# Fitting a minibinder to a YadA-like protein

The binder covered a largely hydrophobic sheet surface on a YadA-like family protein from Paraburkholderia sediminicola. This 72-residue minibinder laid three helices across the sheet and paired its single strand with an exposed strand of the target. All structures and binding effects here were computed, not measured, so however plausible, they remain predictions.

Target sequence: MVTRLQLALWAERQITNVADGTAPTDAVNVRQLNGAINSVRDDMQKYRRDASAGTASAIAMANLPQAVLPGEKVVALAAGNYGGQSAMAVGLSVATQKWMVKGSVTTGVSGHGSVGAGAGAGVGYRW

Starting binder: SELDLVELFEELADALARSGGDPEEFLQELREISEDYPPVAEFADAFEARFRRMADDDDDDPNFVAVVLRFS

In silico complex, binder last:
Amino acid sequence: MVTRLQLALWAERQITNVADGTAPTDAVNVRQLNGAINSVRDDMQKYRRDASAGTASAIAMANLPQAVLPGEKVVALAAGNYGGQSAMAVGLSVATQKWMVKGSVTTGVSGHGSVGAGAGAGVGYRW
Amino acid sequence: SELDLVELFEELADALARSGGDPEEFLQELREISEDYPPVAEFADAFEARFRRMADDDDDDPNFVAVVLRFS
């Protein structure tokens, strides 16, 4: 059984009226902590969008049609979407009786701009 | 010819780079390229229609659109 006096002795106290810390040994206040957490969350969201745009680029390249029949030459366009991010790809391919060759380029877009260019190439042999 | 095909690919790759992957900017570049390569106009139209349907999808699932311009 805990008395009311015992509960009062264990009551929590707040440290109030704390100015923003500026020196390395200063205390931080709640608004500084919340500001830092929000900054990290914004960075994490940026990284997530950039990764999603990169995935969209891979999807776009994976869906480029290619030359299959001997003598075919193909220029192809594709777009992809992943996690609300978009990407585009362009491919060039040629096929012979035994060989198939493809080259491609891609660019993805995150919500804050282009994620940059990518490229790919492939060679196939059939018997 | 094969030279014309490589030139088309280079134009498309340059357009992709200039647009920074922005679908609206890329579509505008496709329209300009079609002035020198008329068959591109039909594929630009097909690509736009398919891309518009993809963009209107409320689902976050992975999605794609592809079109081809073939020479032999």

Each variant was compared with the parent sequence, meaning the best design up to that point. Residues belong to the binder unless labelled as the target's.

## 1. A66I

A66, in the strand, rested against target P65 and A78. Relative to the parent sequence, A66I was predicted to bind about the same, and alanine stayed. Isoleucine only grazed target A79. L8 gained contact with target V75, but backbone hydrogen bonds to target V75 and K73 disappeared, suggesting a shifted fit with no net benefit.

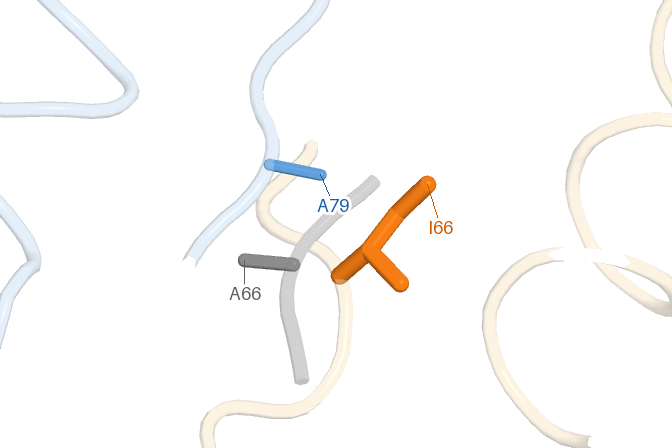
A66I near target A79, with the old binder overlaid on the new pose (old side chain gray, new orange, target residues blue). Here and below, any dashes link polar atoms that lie close in one sampled model; the text goes by what most predictions agree on, which may be fewer bonds.

## 2. D59G

D59 sat in the loop before the strand, without a lasting target contact. The D59G variant bound better in the prediction and became the parent sequence. Glycine made no lasting contact either, so the contacts did not explain the gain. A more flexible loop may have helped the strand settle.

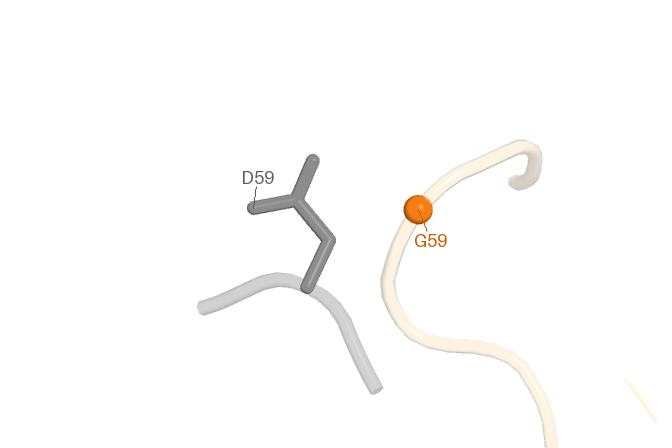
D59G, with the old binder overlaid on the new pose and no target residue close enough to draw.

## 3. E35R

E35, in helix 2, had no consistent partner on the target. E35R was predicted to leave a poorer binder and was dropped. Arginine found no partner either, while F47 and F51 lost contact with target A78 and A79, respectively. The charge reversal may have disturbed the helices indirectly.

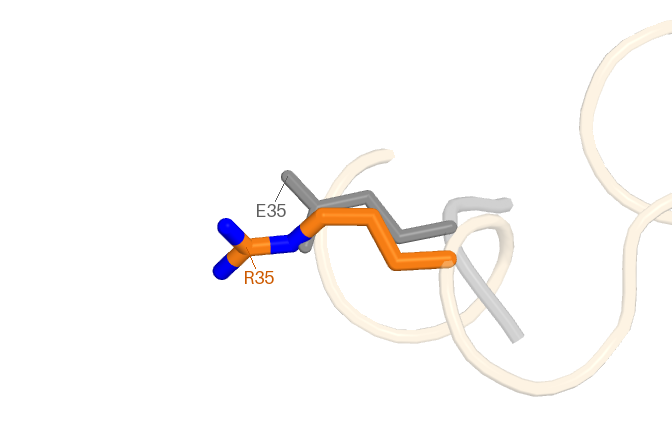
E35R, with no target residue close enough to draw.

## 4. A13S

A13, in helix 1, lightly brushed target V105. For the A13S variant, predicted binding deteriorated sharply, and alanine stayed. The binder could not be placed reliably, leaving no new contacts to interpret. Serine is more polar and less favorable in helices, so it may have unsettled helix 1.

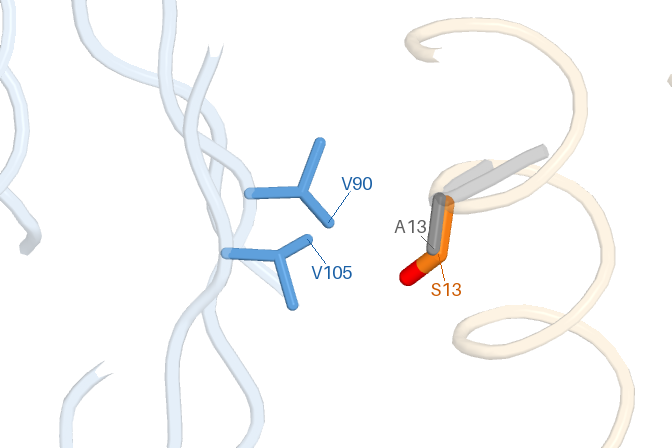
A13S with target V90 and V105.

## 5. V68A

V68, in the strand, touched target P65, V74 and A76. V68A appeared to boost modelled binding and was carried forward. Alanine kept only the contact with target P65, while R70 gained a hydrogen bond to the backbone of target Q66. A smaller side chain perhaps let the strand sit more comfortably.

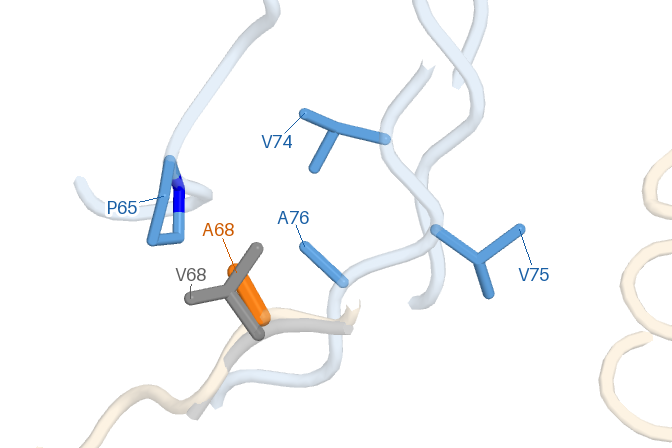
V68A with target P65, V74, V75 and A76.

## 6. F47Y

F47, in helix 3, lay against target L77, A78, A79 and M88. The swap seemed to hurt predicted binding badly and was discarded. Tyrosine retained only target M88, and the contacts of L16, M54 and R70 with target V90, N81 and Q66, respectively, were lost. The added hydroxyl probably fitted poorly in this nonpolar patch, where it would have to give up water.

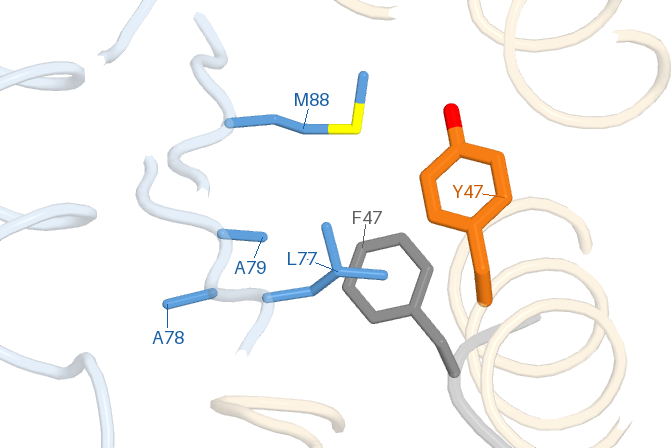
F47Y with target L77, A78, A79 and M88.

## 7. V65F

V65, in the strand, paired through its backbone with target A79. Relative to the parent sequence, V65F was expected to bind far worse, so valine stayed. Phenylalanine kept the pairing and touched target L77 and A79, but F47 lost target A78 and F51 lost target A79. The new ring may have crowded helix 3.

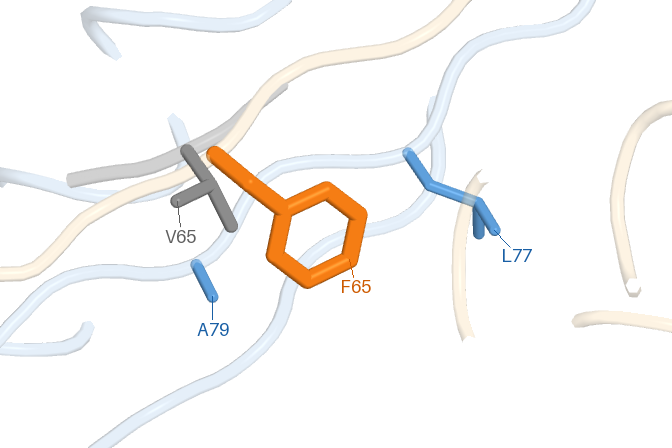
V65F with target L77 and A79.

## 8. L30Y

L30, in helix 2, leaned on target L77. The L30Y variant bound worse in the model and was set aside. Tyrosine held that contact and M54 reached target A79 and G80, but L16 lost target V90 and R70 lost target Q66. The larger side chain possibly nudged the helices out of position.

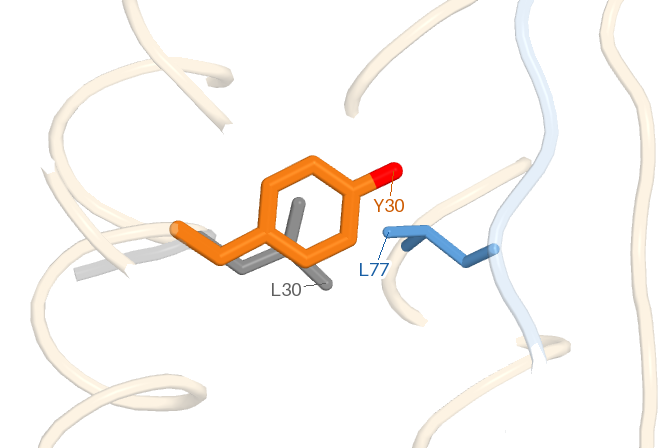
L30Y beside target L77.

## 9. N63L

Binder N63, just before the strand, shared a backbone hydrogen bond with target N81. N63L was predicted to make a much poorer binder and was not kept. No dependable bound arrangement emerged. Leucine could form the same bond in principle, but asparagine more readily adopts unusual backbone angles, which this turn may have needed.

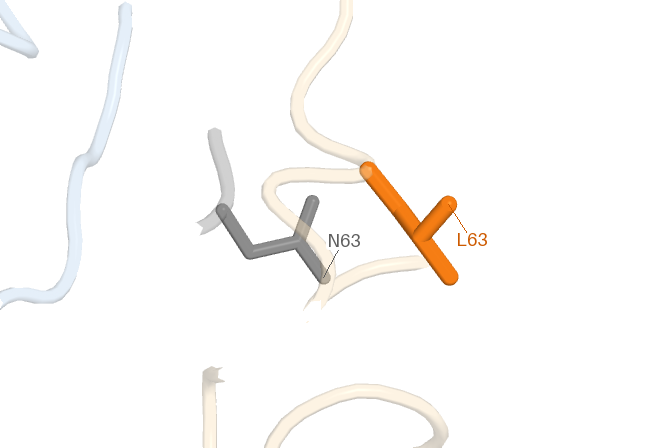
N63L overlaid on the earlier design's pose, with no target residue close enough to draw.

## 10. L16F

L16, in helix 1, spanned target M88, A89, V90, V105, T106 and T107. For the L16F variant, computed binding deteriorated, and leucine stayed. Phenylalanine lost target T106 and T107, although M54 gained target A79 and G80. A flat ring probably matched this surface less well than a branched chain.

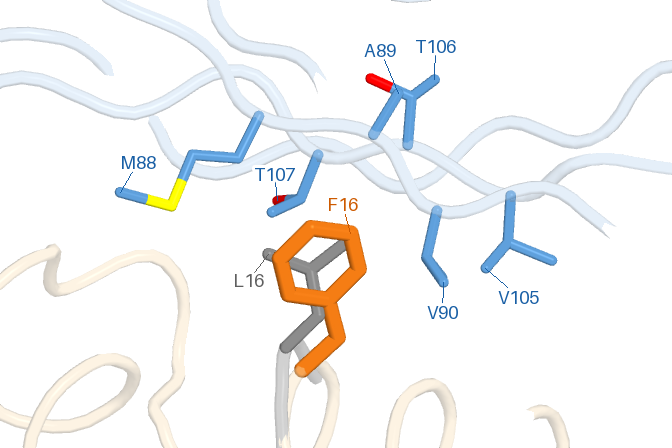
L16F with target M88, A89, V90, V105, T106 and T107.

## 11. R70N

R70, at the strand's end, formed a salt bridge with target E72, hydrogen-bonded to the backbone of target Q66 and touched target V74. The swap appeared neutral in the prediction and was not adopted. Asparagine hydrogen-bonded to target E72 and rested against both it and target V74, suggesting that a neutral polar group could replace the charge.

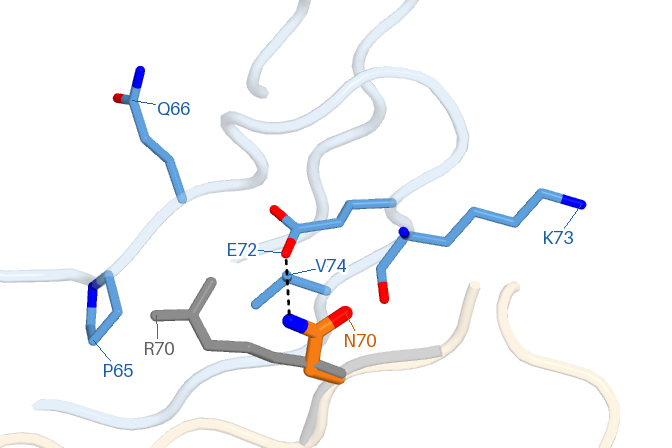
R70N with target P65, Q66, E72, K73 and V74.

## 12. P23M

P23, in helix 2, contacted target M88. P23M seemed not to matter for predicted binding, so proline remained. Methionine touched the same residue, and its extra reach apparently added nothing.

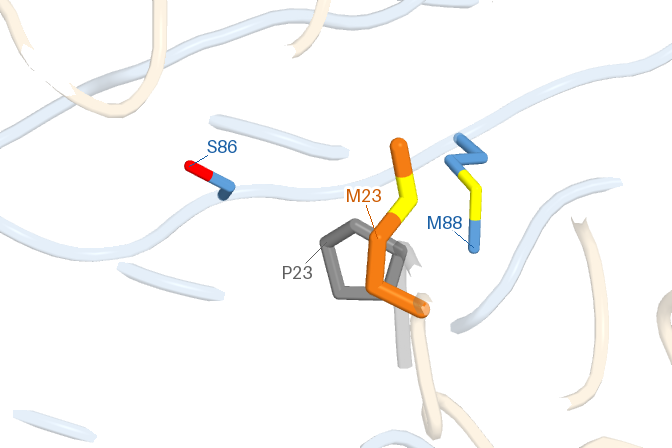
P23M with target S86 and M88.

## 13. A66L

A66 still sat against target P65 and A78. Relative to the parent sequence, A66L was predicted to bind far worse and was dropped. Leucine met target N63 instead, while L16, F47 and M54 lost target V90, A78 and N81, respectively. Like isoleucine, it may not have fitted alanine's niche, although that alone would not explain its greater cost.

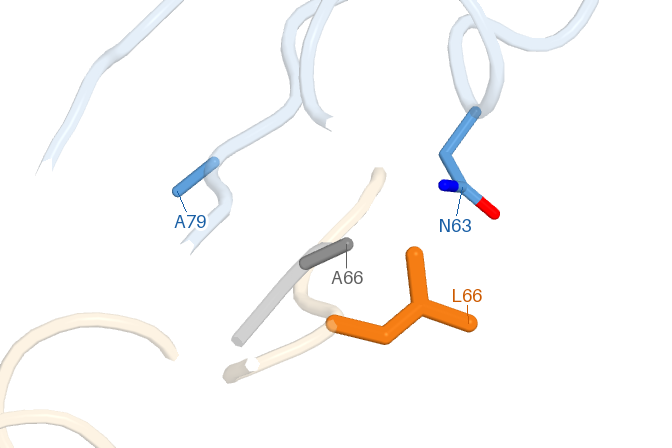
A66L with target N63 and A79, the old binder overlaid on the new pose.

## 14. A66V

This swap added less bulk at A66, beside target P65 and A78. The A66V variant bound far worse in the model, so alanine stayed. Valine also moved to target N63, and R70 lost its bond to target Q66. Size alone could not explain this, since the larger isoleucine had been neutral, albeit in an earlier parent sequence.

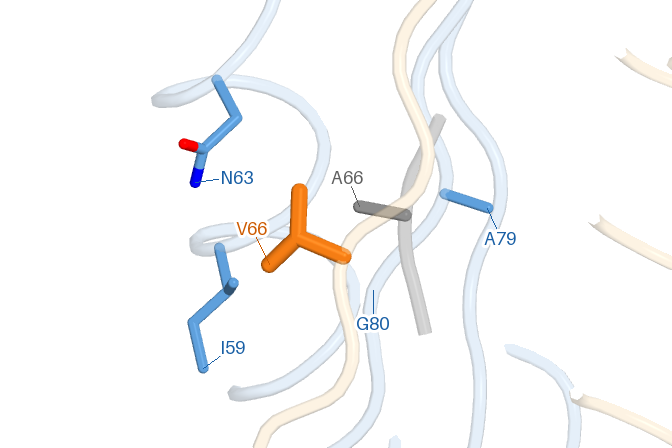
A66V with target I59, N63, A79 and G80, the old binder overlaid on the new pose.

## 15. L69E

L69, in the strand, made a backbone hydrogen bond with target V75. L69E was predicted to leave a far weaker binder and was discarded. The bond survived and A68 gained target A76, but L8 lost target V75 and R70 lost target Q66. A charge beside this hydrophobic surface was probably costly, and glutamate also favors strands less.

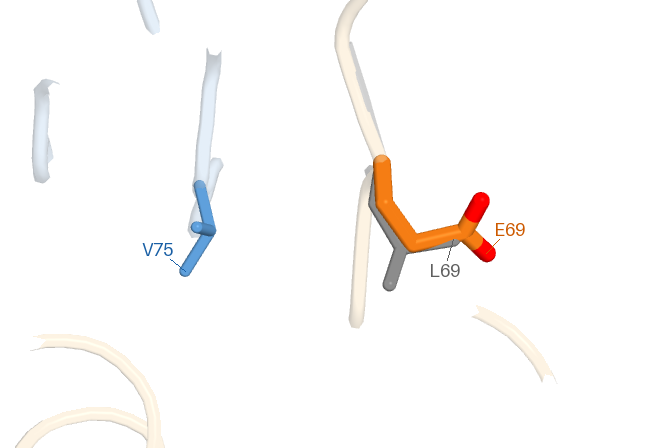
L69E beside target V75.

## 16. L69Y

Tyrosine next replaced L69, the backbone partner of target V75. For this variant, predicted binding improved, and it became the parent sequence. The pairing persisted, F71 gained target V75, and R70 settled against target E72 while losing target Q66. Uncharged and well suited to strands, tyrosine may have steadied its neighbors.

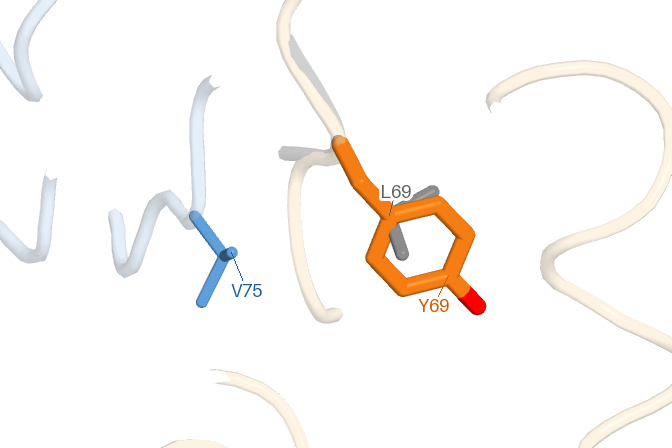
L69Y beside target V75.

## 17. F64H

F64, at the strand's start, rested on N63 in the target's helix. F64H appeared to compromise computed binding and was not kept. Histidine preserved that contact and added a hydrogen bond to it, but F71 no longer rested against target K73. The new bond apparently could not make up for losing the larger, nonpolar ring.

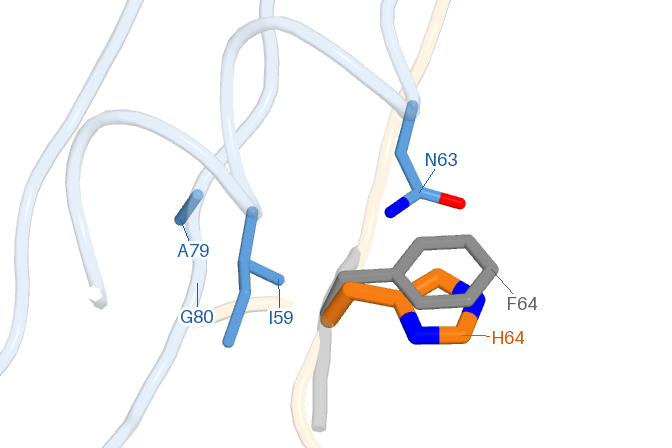
F64H with target I59, N63, A79 and G80.

## 18. F64K

Lysine then replaced the F64 ring that lay against target N63. The swap seemed to hurt predicted binding, and phenylalanine stayed. Lysine only skimmed target N81, and F71 lost its packing against target K73 and V75. As with histidine, a polar replacement may have seated the strand less well.

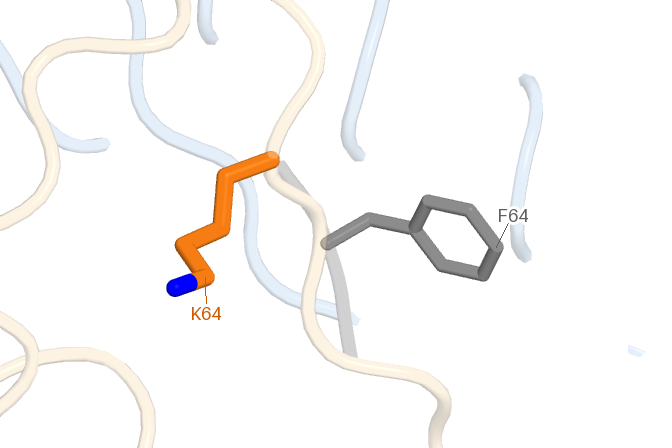
F64K, with the old binder overlaid on the new pose and no target residue close enough to draw.

## The resulting design and what the target wants

The best design was D59G/V68A/L69Y, predicted to bind far better than the start, with a confidently modelled interface.

Final binder: SELDLVELFEELADALARSGGDPEEFLQELREISEDYPPVAEFADAFEARFRRMADDDGDDPNFVAVAYRFS

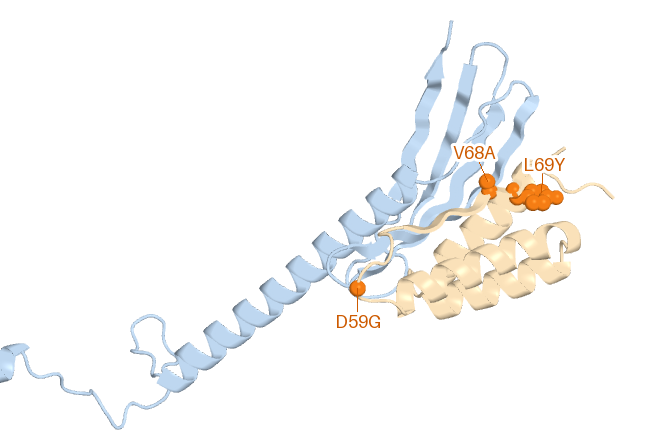
The final complex, with the target pale blue, the binder pale orange and side chains differing from the start as orange spheres.

The predictions favored a binder that extended the target's sheet, with the backbones of N63, V65, V67, Y69 and F71 bonded to target N81, A79, L77, V75 and K73, respectively. Along that stretch they preferred asparagine at 63, phenylalanine at 64, valine at 65, alanine at 68 and tyrosine at 69. Nothing tried beat alanine at 66, and glycine helped in the loop at 59. Positions 23 and 70 each tolerated the one swap tested.

Hydrophobic helix residues carried the rest of the modelled interface. L5, L8, F9, L12 and L16 covered the region around target V75, V90, L92 and V105, while F26, L30, F43, F47 and F51 covered target L77, A79 and M88. Of these, only 16, 30 and 47 were varied, and the predictions favored leucine, leucine and phenylalanine there.

The predictions argued against added hydroxyls at 13 and 47, aromatic rings at 16, 30 and 65, leucine at 63, polar replacements at 64, leucine or valine at 66, glutamate at 69 and arginine at 35. Overall, they favored a well-seated strand beside closely fitting nonpolar side chains, and extra bulk often cost contacts elsewhere.